# Substitutions in a minibinder against glutamyl-tRNA(Gln) synthetase

The target was glutamyl-tRNA(Gln) synthetase from Alphaproteobacteria, possibly a single domain of it.

Target sequence: MSHRLQELGIAAGEPFWLAVRGNLAKLAEVQAWWQVVSGPITPVITDAGFAASAAALLPAEPFDATTWKSWTQAVGAATGTKGKGLFMSLRQALTGLEHGPELAALLPLIGRDKALKRLAGEAA

Starting minibinder: SSEALKKFAKDVLKLILEGIKNMSEKEKKKFKKYVEEEGKPSKKELAEDYLDMKLELGEMTEKEALDFYEILDILNQ

Structure prediction before any mutation:
Amino acid sequence: MSHRLQELGIAAGEPFWLAVRGNLAKLAEVQAWWQVVSGPITPVITDAGFAASAAALLPAEPFDATTWKSWTQAVGAATGTKGKGLFMSLRQALTGLEHGPELAALLPLIGRDKALKRLAGEAA
Amino acid sequence: SSEALKKFAKDVLKLILEGIKNMSEKEKKKFKKYVEEEGKPSKKELAEDYLDMKLELGEMTEKEALDFYEILDILNQ
């Protein structure tokens, strides 16, 4: 390993290891996506009325990269919510988490049926 | 949606195949032991052989490998 690192012109240090970990990080990123997409996750619902309003406004399939923005705008208008409160409440309902992959990309992978179940508080 | 899931699975396959292309000569020799196939392996089969190797070498957990197998199986649907 050390001899190989010197052949590549890289001192035995973090930059080379970070590049190798970068590929592993991409694989770990796939795991984070798959856990949310495949489920089941345990939704976090702090306001059932809000979640029901969001469910009623969820558009029909197919979902694409624009669906998240359109949906959250409709929910915000209908419920009088905005900003972090709006986005965090929906993220927690759909993923059970406060952080994670971009929901604009996740929502089409999760799909309408799972999203509705999660907004209803079902582990799905 | 089914189309989005298939695209995701294809992207994951591509990522694994890039990992195979970037192996050192030493790693390629090890990988040959896992790719001993009759006939010509598909890209999916080659990716699964790579996952088998990573799992056996302890470079991937059982849960991680099973998740990847499941993702790649989307390509069969």

All structures and outcomes here were computed, and none was measured in an experiment.

## Trial 1: S1K and D67S

If the starting binder took on S1K and D67S, its engagement with the target was predicted to improve. At the binder's N-terminus, S1 had made a backbone-to-backbone hydrogen bond with target P108, whereas K1 found no lasting partner. In helix 4, D67 had rested against target Q31 and W34, and S67 instead hydrogen-bonded to Q31. Binder E70 also stopped packing against W34. Neither substitution could be credited alone, and the pair was carried forward as the template.

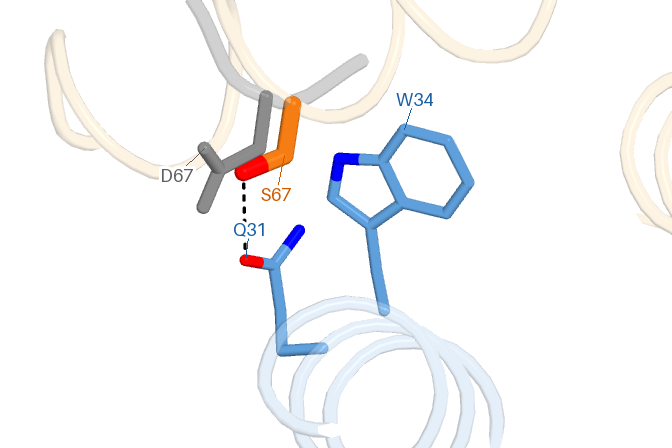
D67S near target Q31 and W34, with the old side chain in gray, the new one in orange and target residues in blue. Each close-up shows one of several predicted models, with close polar atoms joined by dashes; some don't hold up in repeat predictions, and the text doesn't count them.

## Trial 2: F8L

F8L greatly weakened predicted binding. In binder helix 1, F8 had lain against target W33, W34 and L109, and with leucine there the complex could not be modelled reliably. Leucine is hydrophobic too, so this patch probably needed the ring's size or flat shape. The template kept F8.

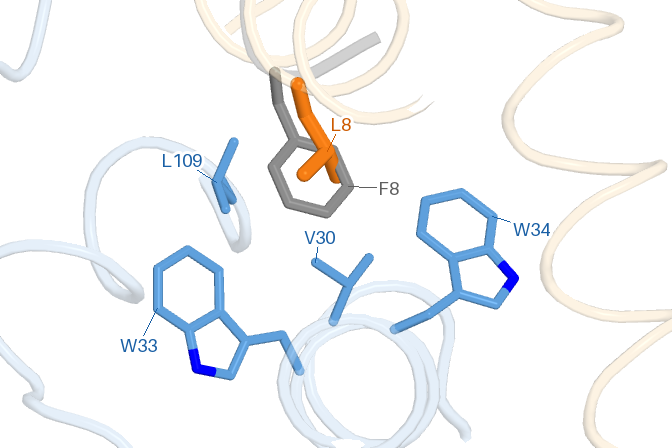
F8L beside target V30, W33, W34 and L109.

## Trial 3: S67N

As a result of S67N, predicted affinity increased. Asparagine kept serine's hydrogen bond to target Q31 and also reached W34, while binder L15 gained a backbone hydrogen bond to target N23. The neutral amide seemed to combine aspartate's reach with serine's hydrogen bonding. N67 joined the template.

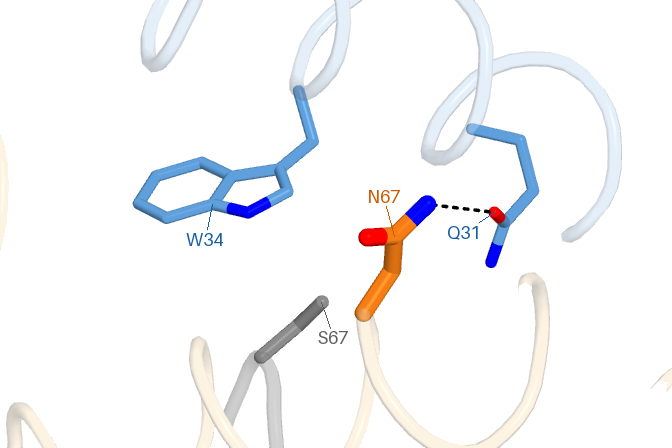
S67N next to target Q31 and W34.

## Trial 4: V12Y

The binder bearing V12Y fell far short of the template in the predictions. V12, in helix 1, had sat against target V30, and the tyrosine variant had no dependable placement on the target. A space suited to valine was probably too tight for a phenol ring, and V12 stayed.

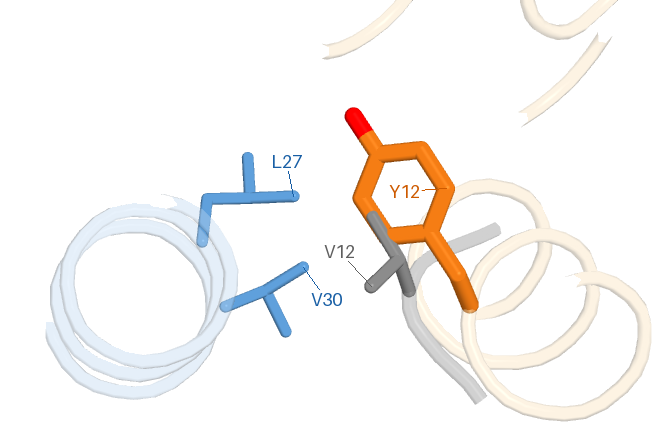
V12Y with target L27 and V30.

## Trial 5: I71V

With I71V in place, the target was predicted to be engaged less well than by the template. Both side chains touched target W34 from binder helix 4, so the partner was unchanged. Valine is one carbon smaller and presumably covered the indole less fully. Isoleucine was retained.

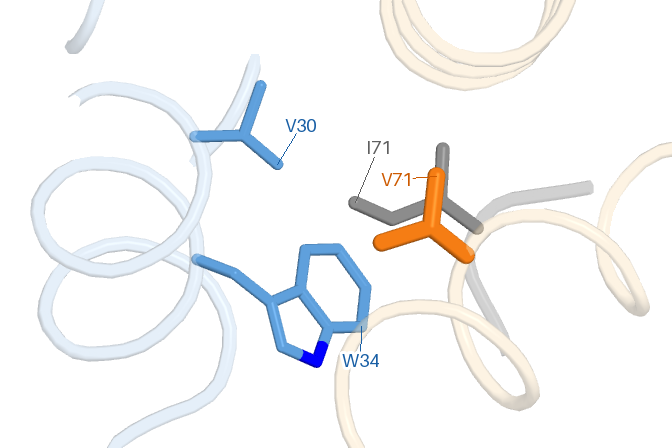
I71V near target V30 and W34.

## Trial 6: F68Y

If the binder took on F68Y, its engagement was expected to be impaired. Tyrosine preserved the contacts that F68 made from helix 4 with target L27, V30 and Q31, and added a hydrogen bond to the L27 backbone. The contacts did not explain the loss, though stripping water from the hydroxyl may have cost more than the bond returned. The template was unchanged.

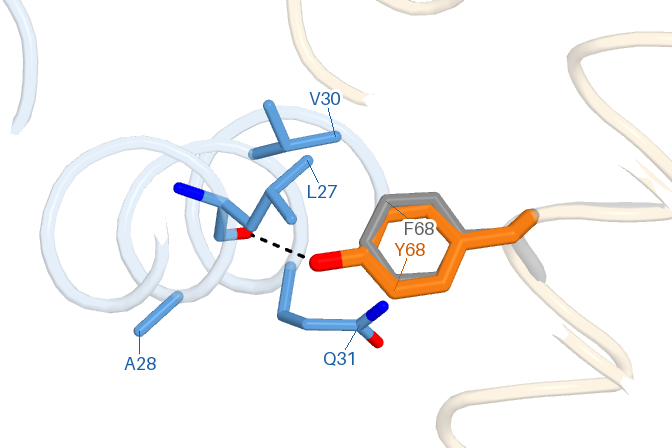
F68Y alongside target L27, A28, V30 and Q31.

## Trial 7: F8M and G39R

F8M and G39R together sharply weakened modelled binding, leaving no trustworthy arrangement of the complex. Flexible methionine replaced the ring that had met target W33, W34 and L109. G39 had made no steady target contact, but arginine could have strained the binder loop it occupied. Trial 2 made F8M the likelier cause without proving it, and both were dropped.

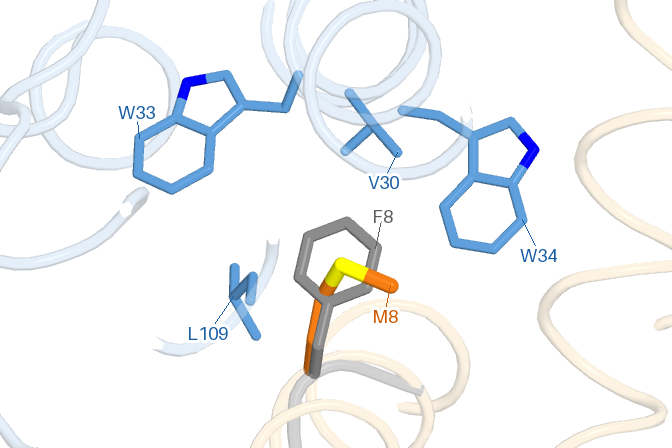
F8M with target V30, W33, W34 and L109.

## Trial 8: K21E and F68I

As a result of K21E and F68I, predicted affinity fell steeply, and the binder's position became uncertain. K21E reversed a charge in helix 1 at a site with no regular target partner. F68I put a β-branched side chain where the ring had spanned target L27, V30 and Q31. Their effects could not be separated here, and neither was kept.

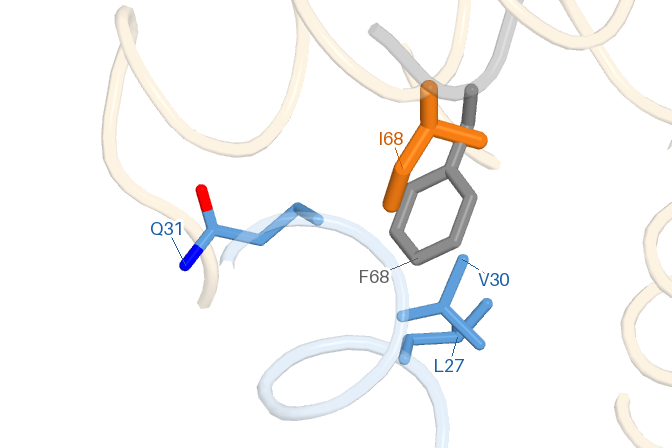
F68I near target L27, V30 and Q31.

## Trial 9: F8L

The binder bearing F8L, now on the template containing N67, was predicted to underperform it by a wide margin. The binder shifted on the target, and L8 touched W34 but lost the contacts F8 had with W33 and L109. Binder L5 came against W34, evidently without compensating. Leucine again appeared unable to fill the ring's place, and F8 remained.

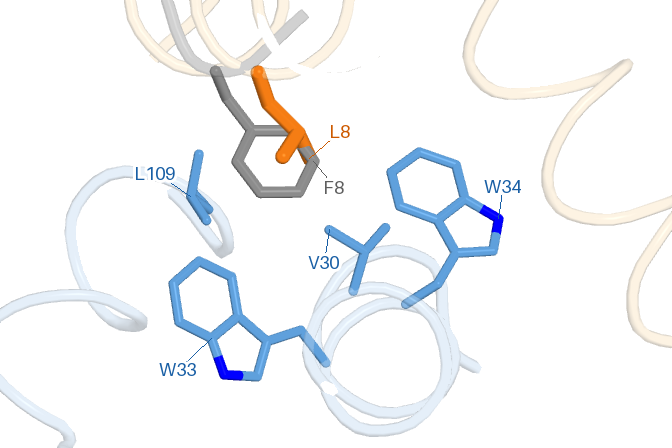
F8L among target V30, W33, W34 and L109.

## Trial 10: K28G

With K28G in place, the target was engaged about as well as by the template in the model. Neither lysine nor glycine at this helix 2 position held a contact with the target, which probably explained the tolerance. Binder L5 lost its contact with target L109 at little apparent cost. The substitution was not carried forward.

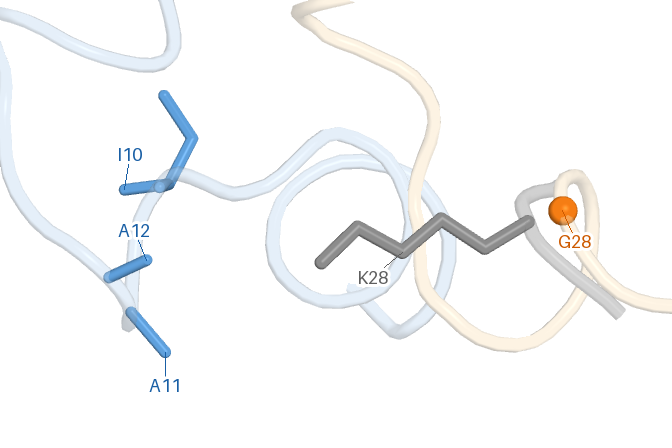
Binder K28G with target I10, A11 and A12.

## Trial 11: F8W and F68V

If the binder took on F8W and F68V, its engagement was predicted to be severely impaired. No convincing complex emerged. Tryptophan might have crowded target W33, W34 and L109, while valine might have left a gap beside L27, V30 and Q31. Either could have been responsible, and the template kept both phenylalanines.

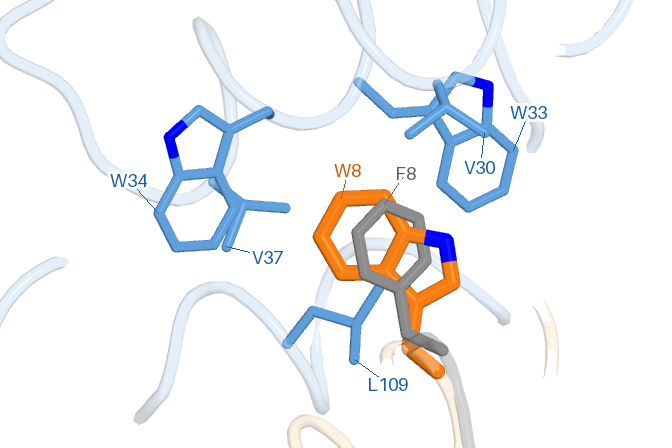
F8W beside target V30, W33, W34, V37 and L109.

## Trial 12: F68M

F68M left predicted binding roughly unchanged. Methionine held on to target V30 but gave up the ring's contacts with L27 and Q31, and binder L15 lost its backbone hydrogen bond to target N23. Those losses did not account for so even a result. Perhaps the long, pliable, nonpolar side chain filled enough of the space. F68 stayed in the template.

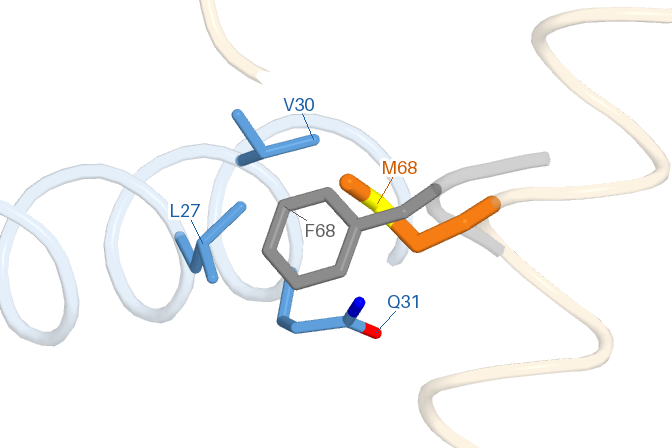
F68M with target L27, V30 and Q31.

## Trial 13: D11Y

As a result of D11Y, computed affinity increased. D11, in helix 1, had no consistent contact with the target, whereas tyrosine grazed target K26 and V30. Binder L5 also gained contact with target W34. The ring may have extended the nonpolar face of the helix, although such light contact left the reason uncertain. Y11 entered the template.

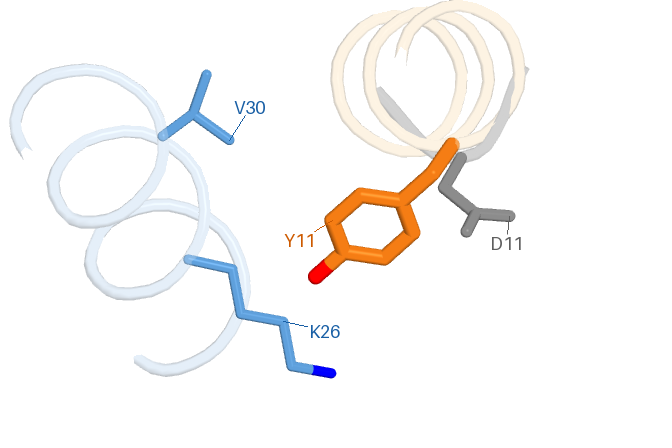
Binder D11Y near target K26 and V30.

## Trial 14: F68S

The binder bearing F68S performed far below the template in the predictions and could not be placed on the target with any certainty. Small, polar serine presumably left bare the surface of target L27, V30 and Q31 that phenylalanine had covered. It was discarded.

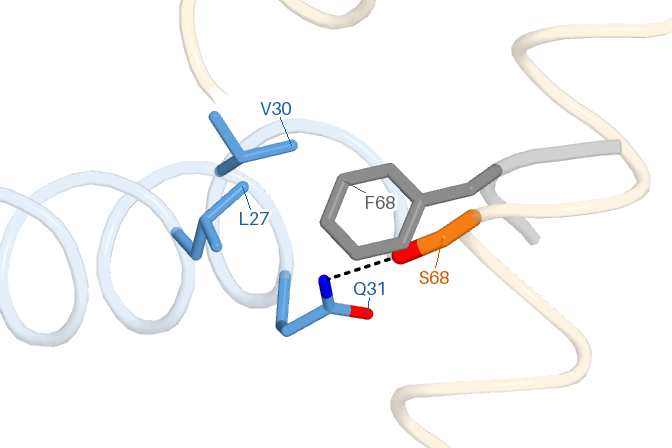
F68S facing target L27, V30 and Q31.

## Trial 15: K1S

With K1S in place, the target was predicted to be engaged better than by the template. Lysine had lacked a stable partner, and restoring the original serine recovered the backbone hydrogen bond with target P108. Since the bond used only main-chain atoms, the smaller residue probably helped by letting the terminus settle. This suggested, though on a different background, that the gain in trial 1 had come from D67S. S1 was carried forward.

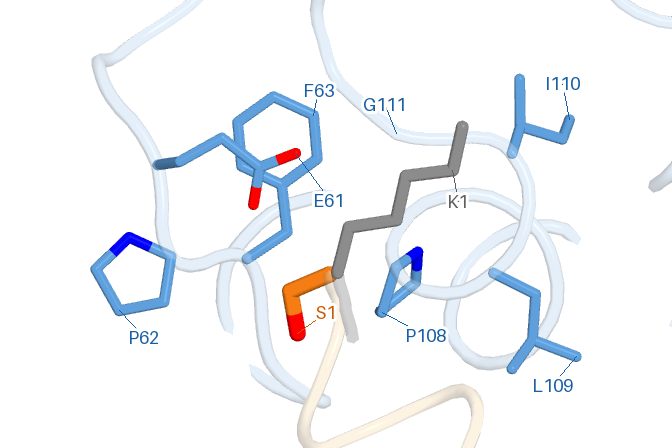
K1S near target E61, P62, F63, P108, L109 and G111.

## Trial 16: F68I

If the binder took on F68I alone, its engagement was expected to weaken. Isoleucine only brushed target V30 and Q31 and no longer reached L27, and binder N22 lost contact with target V20. The branched side chain probably lacked the reach of phenylalanine or methionine. The loss was milder than in trial 8, but the template had also changed, so the difference could not be assigned to K21E. F68 was retained.

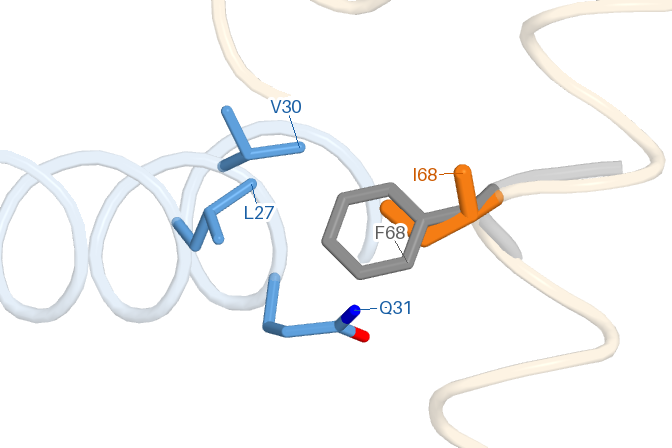
F68I against target L27, V30 and Q31.

## The final design

The best design overall came from trial 15: SSEALKKFAKYVLKLILEGIKNMSEKEKKKFKKYVEEEGKPSKKELAEDYLDMKLELGEMTEKEALNFYEILDILNQ

It differed from the start only by D11Y and D67N, yet it was predicted to bind far better, with a confidently modelled interface.

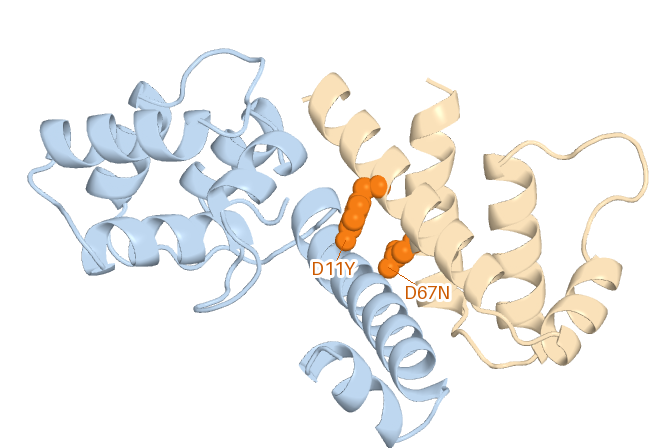
The final complex, with the target in pale blue, the binder in pale orange and the side chains that differ from the start as orange spheres.

## What the predictions favor

The predictions favored nonpolar side chains from binder helices 1 and 4 gathered around target W34 and V30. Binder L5, F8, N67, E70, I71 and I74 all met W34, with E70 also hydrogen-bonding to it. Position 8 favored phenylalanine, which spanned target W33, W34 and L109. Position 68 called for a large nonpolar residue, either phenylalanine across target L27, V30 and Q31 or, about equally, methionine. Compact valine suited position 12, and isoleucine was preferred to valine at 71.

At the edges, the models favored asparagine at binder position 67, hydrogen-bonded to target Q31, and serine at position 1, with its backbone bonded to target P108. Tyrosine was preferred to aspartate at binder position 11, although it was not among the firm contacts of the final complex. Binder A4, L15, N22 and E64 also contacted the target but were never varied.

The substitutions to avoid, by these predictions, were lysine at binder position 1, leucine at 8, tyrosine at 12, and serine, isoleucine or tyrosine at 68. Methionine or tryptophan at 8 and valine at 68 were suspect, but were tried only in pairs with other changes.